The target is a cyclophilin-like domain-containing protein from Bacteroidota. Its site is made mostly of strands and loops, where the aromatic Y45, Y75, Y79 and W89 and the nonpolar M48 and V51 lie among polar residues such as E43, E49, R64, E66 and N87.

Target sequence: MEQNIIRLTVNGDKTFTATLADNRSARTLKEQLAKGDITVRMEDYGGMEKVGPLDTALPRCDERIETAPGDLILYQGRYFVIYYAANVWSLTRLGKIDNVDGSGLKSALGEGIVTVTLSLAH

The binder is a helical miniprotein of 91 residues that initially meets the site mainly through helix 2.

Starting sequence: DKKAKKAVKQVKQYVKMIKELLKKLLNGNKDPYLLDRLENRIENLDETLEKLKEAMEDSKSNKKLYRIAKYEYKKAKKFLKVAKKIYKAAQ

Folding the sequences together gives this model.
Amino acid sequence: MEQNIIRLTVNGDKTFTATLADNRSARTLKEQLAKGDITVRMEDYGGMEKVGPLDTALPRCDERIETAPGDLILYQGRYFVIYYAANVWSLTRLGKIDNVDGSGLKSALGEGIVTVTLSLAH
Amino acid sequence: DKKAKKAVKQVKQYVKMIKELLKKLLNGNKDPYLLDRLENRIENLDETLEKLKEAMEDSKSNKKLYRIAKYEYKKAKKFLKVAKKIYKAAQ
Repeated sequence: MEQNIIRLTVNGDKTFTATLADNRSARTLKEQLAKGDITVRMEDYGGMEKVGPLDTALPRCDERIETAPGDLILYQGRYFVIYYAANVWSLTRLGKIDNVDGSGLKSALGEGIVTVTLSLAH
Repeated sequence: DKKAKKAVKQVKQYVKMIKELLKKLLNGNKDPYLLDRLENRIENLDETLEKLKEAMEDSKSNKKLYRIAKYEYKKAKKFLKVAKKIYKAAQ
């Protein structure tokens, strides 16, 4: 559904769209975004993912899943995660970035700390 | 043979990723998230090594591939043992 699309803006510059998952966690995220944009300061962990803490926790819908490049993940209700690679763990899906592969995404996010702003795509 | 080659690549990737995390840990990073990621990568390597063991036996007739896979398996298995000890000591 087109109404389940959000925007990720990296360092106020590069922009992606993502499609939200159909679960309580993603719906709560959408509700929070309706009240204002969410900005997350994110760092790289092991060349597999970008991770940053959310100011406001989201409900967990954890499942054992295998991630793919572009997956948006909630970890332990408090961490927003963007994956570049496959990983198997107990995680909550939040959504998936549209139309990217892992190398393109990793290049856009870089190796250092980035600021990612989540917003409704309208 | 495809399965064995894929598993070798995955093992090498997990070893590299674990080495990067261990570097952070040994340099004094005590972040609980780091320890959690290390546990996750260790479990994934362990599972991938079991897949490699099965796949290389299925490719036993390919002597060159089998030798490479066996070497990488043994090397990564020894590394995994050390990584688990470091992880456990850091908890």

All structures here are computed, and every verdict on binding comes from a prediction about the interface, with nothing measured. Each candidate is made from the best design so far, called the parent, and compared with it. Substitutions always refer to the binder.

## Candidate 1

What does N40V do in helix 2?

Computed binding goes down. The parent's N40 hydrogen-bonds to target N87 and the V88 backbone while resting against W89. Valine has no polar side-chain group for such bonds, a plausible cause, though the model cannot place this candidate reliably. The parent stays.

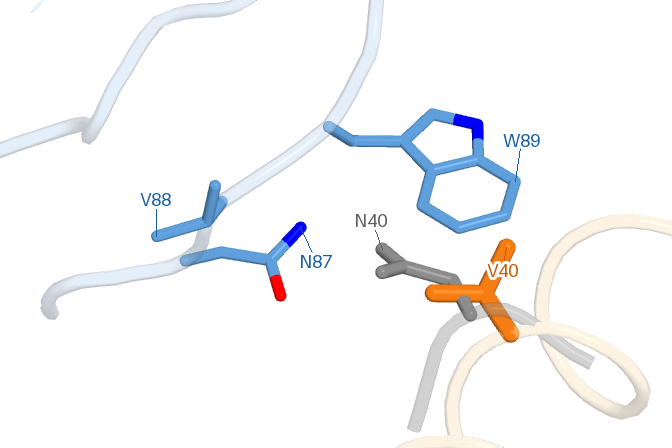
N40V beside target N87, V88 and W89, with the old side chain in gray, the new one in orange and target residues in blue. These views use one predicted model apiece and draw its polar contacts as dashes; the text follows the consensus of the predictions, so the two can differ.

## Candidate 2

How does helix 2 respond to R37P+N40R+N44Q?

The predicted effect is negative, and the set is dropped. In the parent, R37 forms a salt bridge with target E49, and N40 and N44 hydrogen-bond to target N87. No dependable arrangement emerges afterward. Proline may distort the helix and the longer side chains may misplace their polar groups, but these effects cannot be separated.

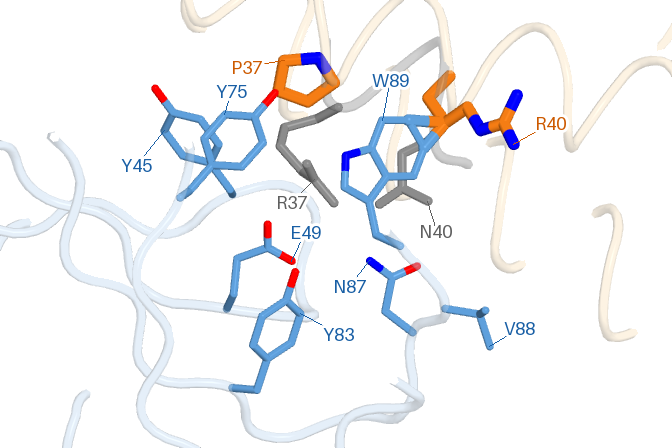
N40R and R37P, with target residues including Y45, E49, N87 and W89.

## Candidate 3

What follows from K24R+D36R+R41E, across helices 1 and 2?

Computed binding is about unchanged, so the parent remains. Where K24 only grazes target D44, R24 bonds to that residue's backbone and pairs with target E43. R36 lies against target Y75 and W89 but lacks aspartate's hydrogen bond to Y75. E41 gives up arginine's contacts with target Y45, M48 and E49. Gains and losses may cancel.

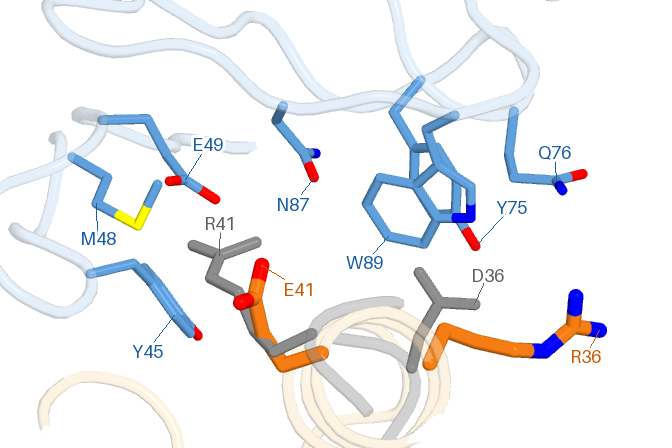
D36R and R41E, with target residues including M48, E49, Y75 and W89.

## Candidate 4

How does L21I+K24S+N44F compare with the parent?

It is less likely to bind, by the model, and is set aside. The parent's L21, in helix 1, leans on target Y45, and its N44 bonds to target N87. Isoleucine changes the packing shape, serine shortens the reach and phenylalanine removes an amide. Any could matter, since the new contacts are uncertain.

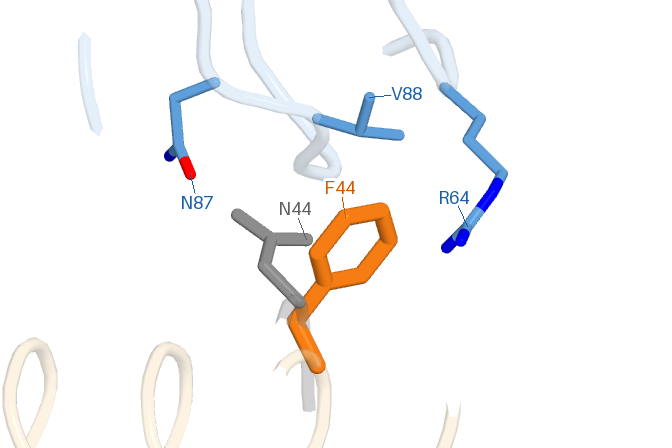
N44F beside target R64, N87 and V88.

## Candidate 5

What is expected of Y33A+N40L+R41K, all in helix 2?

The combination is expected to hurt and is not kept. The parent's Y33 nestles among target Y45, V51, Y75 and Y79 and hydrogen-bonds to E49. Alanine probably leaves that space empty, while leucine cannot reproduce N40's polar bonds. Without a trustworthy structure, the share of each substitution, R41K included, is unknown.

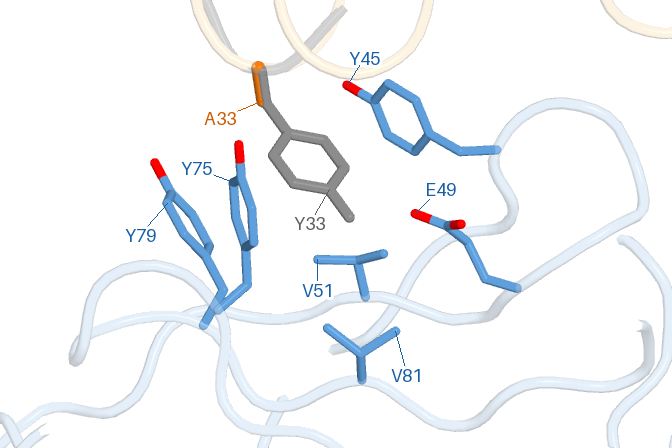
Y33A laid onto the parent's pose, with target Y45, E49, V51, Y75, Y79 and V81.

## Candidate 6

What happens with the aromatic set Y33W+L34W+N40F in helix 2?

Computed binding falls, leaving the parent in place. Its Y33 and L34 both touch target Y45, and its N40 bonds to target N87 and V88. The model finds no convincing fit for the candidate. Larger rings may crowd the site, and losing the amide at 40 may also cost something.

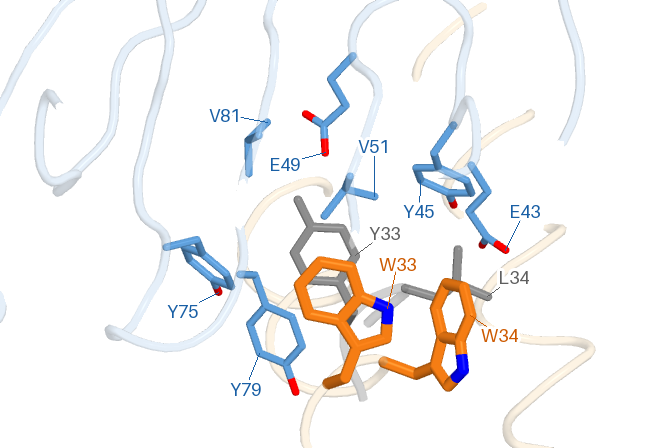
Y33W and L34W, with target residues including Y45, V51, Y75 and Y79.

## Candidate 7

Where does D31I+D36Y+R41F take the design?

The predicted effect is negative, so nothing carries forward. In the parent, loop residue D31 hydrogen-bonds to target Y45, D36 bonds to target Y75, and R41 pairs with target E49. Removing these charged groups together may sacrifice too much polar contact, although the candidate's placement is too doubtful to confirm it.

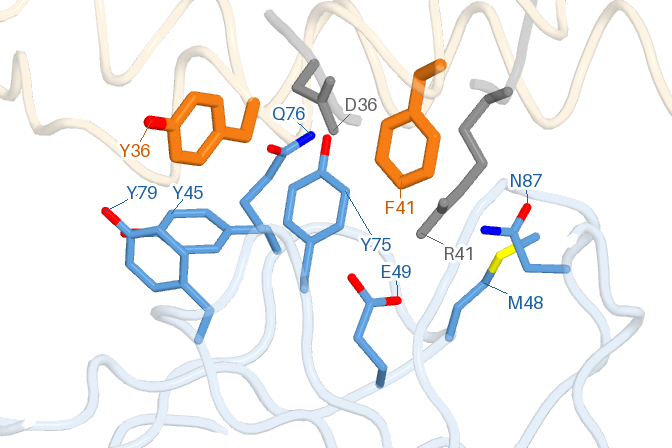
D36Y and R41F, with target residues including Y45, M48, E49 and Y75.

## Candidate 8

What does Q10R do in helix 1?

Computed binding goes up, and this candidate becomes the parent. Neither side chain at 10 holds a steady target contact, so direct contacts do not explain the gain. Elsewhere, binder K24 now engages target E43, Y45 and the D44 backbone, while some contacts lapse, including binder N40's bond to target N87.

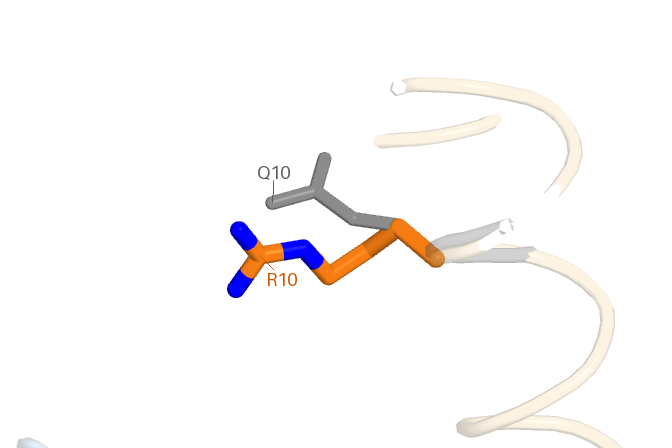
Q10R, with the old binder laid onto the new pose and no target residue near enough to draw.

## Candidate 9

How does the design fare with L21R+L34H+D36S?

It is far less likely to bind, by the model, and is discarded. The parent's L21 and L34 press on target Y45 from helices 1 and 2, and its D36 meets target Y75 and W89. No reliable complex results. Polar replacements plausibly spoil the nonpolar cover over Y45, and serine may be too short to reach Y75.

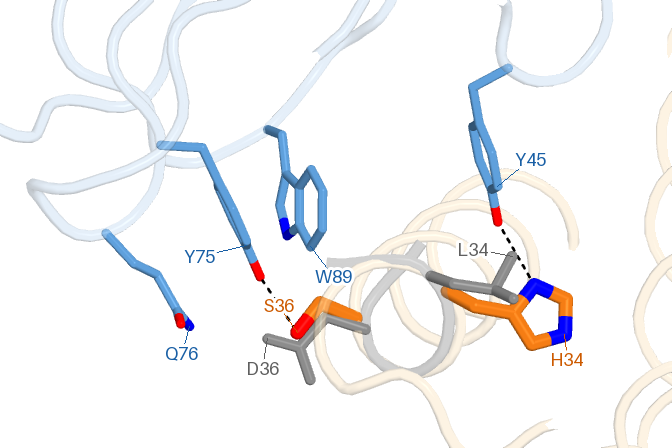
D36S and L34H beside target Y45, Y75, Q76 and W89.

## Candidate 10

What comes of K24I+Y33A+D36Y?

Computed binding drops sharply, and the parent is retained. Isoleucine cannot keep K24's salt bridge to target E43, alanine removes the ring that sits among the target's tyrosines, and tyrosine adds bulk where D36 bonds to target Y75. These are possible causes only, as the model leaves the new geometry unresolved.

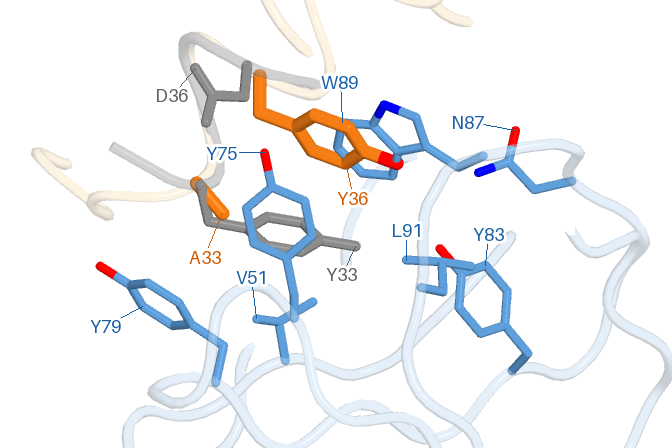
Y33A and D36Y laid onto the parent's pose, with target residues including V51, Y75, Y79 and W89.

## Candidate 11

What is the effect of R41M in helix 2?

The predicted effect is strongly positive, making this the new parent. By this stage R41 only hydrogen-bonds to target N87, whereas M41 settles against target M48. A flexible, uncharged side chain appears to suit that nonpolar neighbor. Binder R10 also gains a salt bridge with target E66, though binder D31 trades target Y79 for Y45.

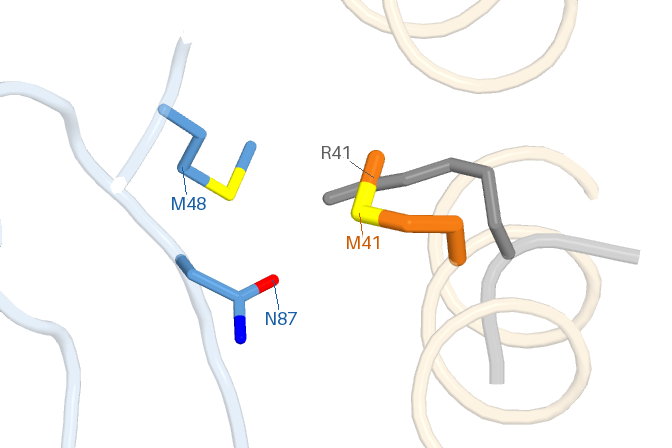
R41M beside target M48 and N87.

## Candidate 12

How does L26F+R37H+F79L, with one substitution in each of helices 1, 2 and 3, turn out?

It is expected to help, and all three carry forward. H37 replaces arginine's salt bridge to target E49 with a hydrogen bond and stays against target W89. Binder M17 gains contact with target Y45 and G46. The compact histidine may fit more neatly, but binder positions 26 and 79, which lack steady target contacts, could act through the fold.

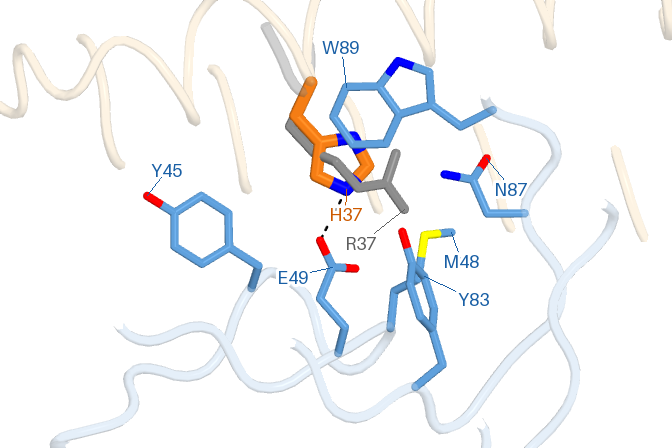
R37H, with target residues including M48, E49 and W89.

## Candidate 13

What does D1S+A7L+L34V bring?

This candidate is more likely to bind, by the model, and takes over as parent. V34 touches target Y45 as leucine does, and neither position 1 at the chain's start nor 7 in helix 1 steadily meets the target. Binder E20 gains a bond to the target's G46 backbone, while binder K24 loses one to target D44. The contacts offer no clear cause.

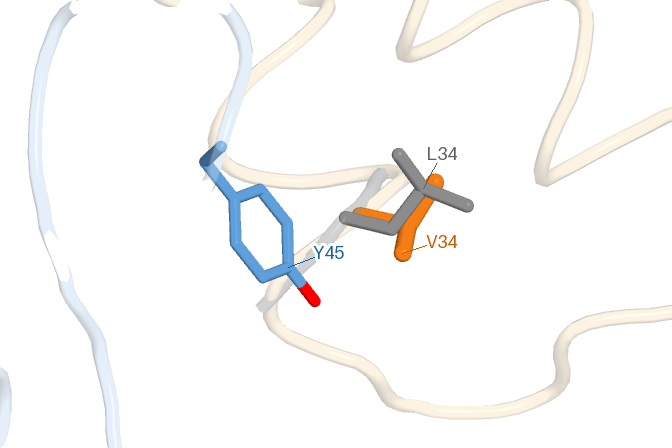
L34V beside target Y45.

## Candidate 14

What is the result of R10K+Y33M+H37E?

The predicted effect is strongly negative, and the parent stands. K10 preserves the salt bridge to target E66. M33 still touches target V51, Y75 and Y79 but loses Y45, W89 and the bond to E49. E37 brings a negative charge close to that same target glutamate. Repulsion and thinner packing probably both contribute.

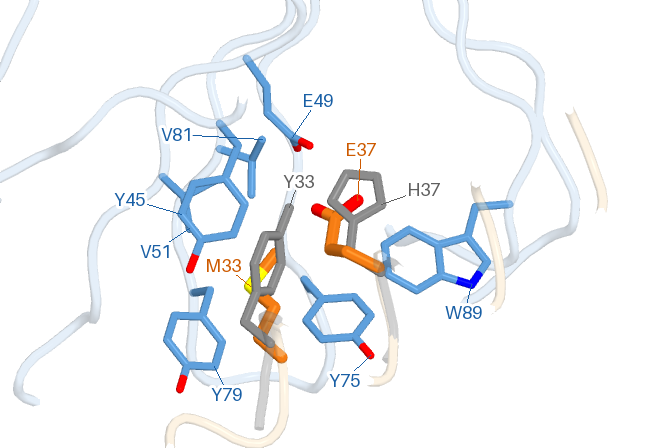
Y33M and H37E, with target residues including Y45, E49, Y75 and W89.

## Candidate 15

How does R10K+Y33I+N40E compare?

Computed binding goes down steeply, so the set is rejected. Here K10 leaves target E66 for the A86 backbone. Of tyrosine's partners, I33 retains only target Y75 and Y79. E40 keeps target N87 and W89 but loses the V88 backbone bond, perhaps because a carboxylate cannot donate a hydrogen as an amide does. No single loss is isolated.

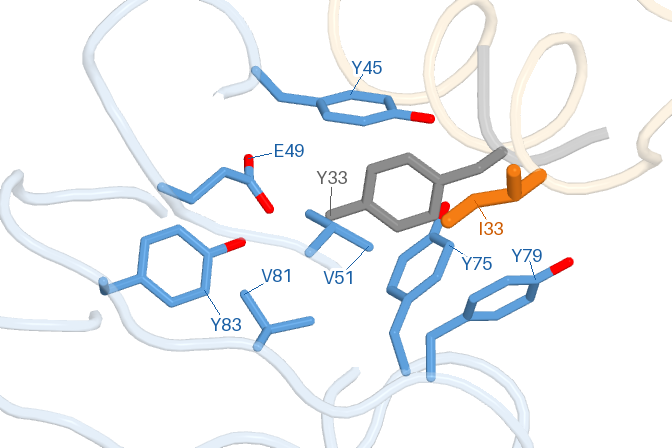
Y33I, with target residues including Y45, E49, Y75 and Y79.

## Candidate 16

What does D36E do in helix 2?

The predicted effect is about neutral, and D36 stays. Glutamate keeps the hydrogen bond and packing with target Y75 but no longer touches W89. Either acid seems able to serve Y75, and the W89 contact from this position appears to matter little.

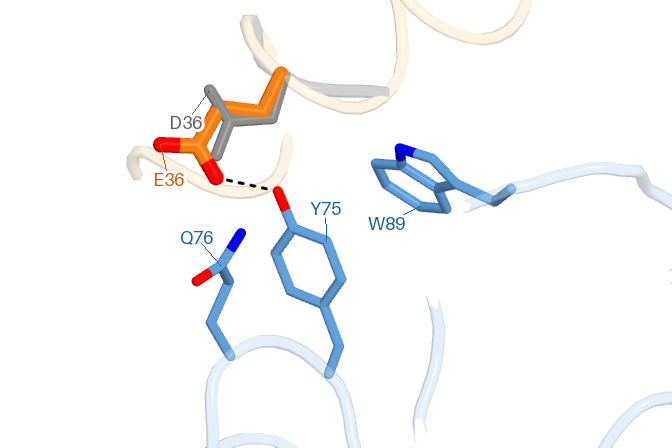
D36E beside target Y75, Q76 and W89.

## Candidate 17

What follows from Y33F in helix 2?

The substitution is expected to hurt and is not adopted. F33 still lies against target Y45, V51, Y75 and W89, but the bond to E49 and the contact with Y79 disappear. Binder D31 and D36 also lose some packing. Since only the hydroxyl is removed, it likely helps anchor the ring and seat its neighbors.

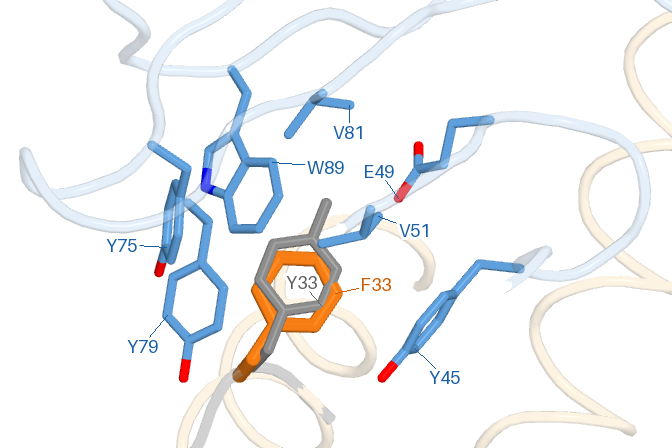
Y33F, with target residues including Y45, E49, Y79 and W89.

## Candidate 18

How does the design respond to R10H+H37Y+M41Q?

Computed binding declines, and the parent is kept. H10 loses the salt bridge to target E66. Y37 rests on target Y45, E49 and W89 without histidine's hydrogen bond, and Q41 exchanges packing against target M48 for a bond to N87. Each loss is a plausible contributor.

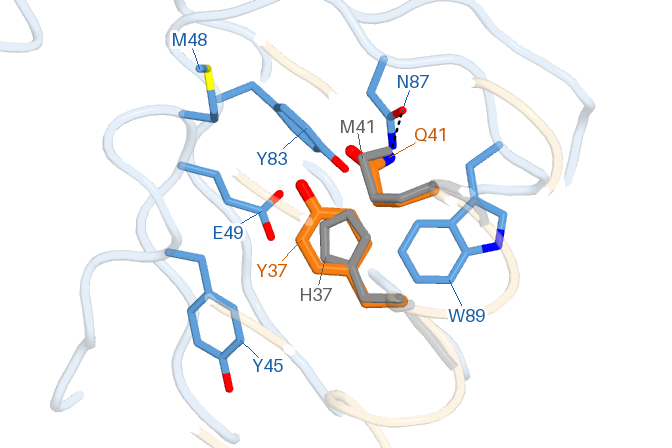
H37Y and M41Q, with target residues including M48, E49, N87 and W89.

## What the target wants

The best design is candidate 13, which carries D1S+A7L+Q10R+L26F+L34V+R37H+R41M+F79L. Its modelled interface is confident, and its predicted binding is far better than the starting design's.

Final sequence: SKKAKKLVKRVKQYVKMIKELLKKLFNGNKDPYVLDHLENMIENLDETLEKLKEAMEDSKSNKKLYRIAKYEYKKAKKLLKVAKKIYKAAQ

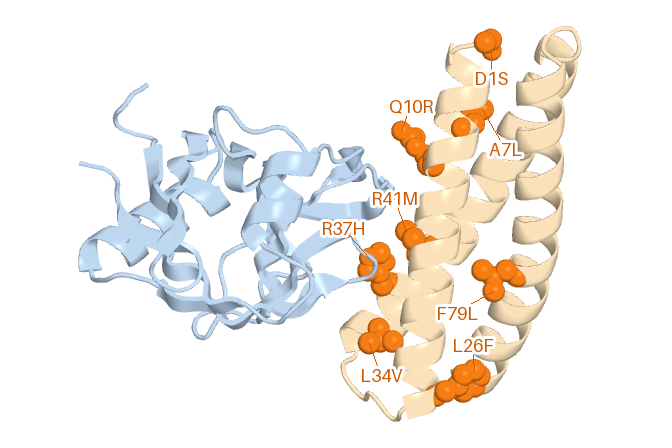
The whole final complex, with the target in pale blue, the binder in pale orange and side chains that differ from the start as orange spheres.

The predictions favor an interface centered on binder helix 2. Tyrosine at 33 fills the target's aromatic patch and bonds to E49, and methionine at 41 covers target M48. Asparagine at 40 suits target N87 and the V88 backbone, while either aspartate or glutamate at 36 serves target Y75. Single substitutions support each of these choices.

Arginine at binder position 10 is also favored alone, although its salt bridge to target E66 appears only later. With less certainty, the predictions favor histidine at 37 against target E49, asparagine at 44 near target N87, modest nonpolar side chains at 21 and 34 over target Y45, and a positive charge at 24 facing target E43.

They disfavor replacing binder Y33, even with phenylalanine, or giving up N40. Judging only from combined substitutions, they also disfavor proline or an acid at 37, and polar or very bulky replacements for the nonpolar residues around target Y45.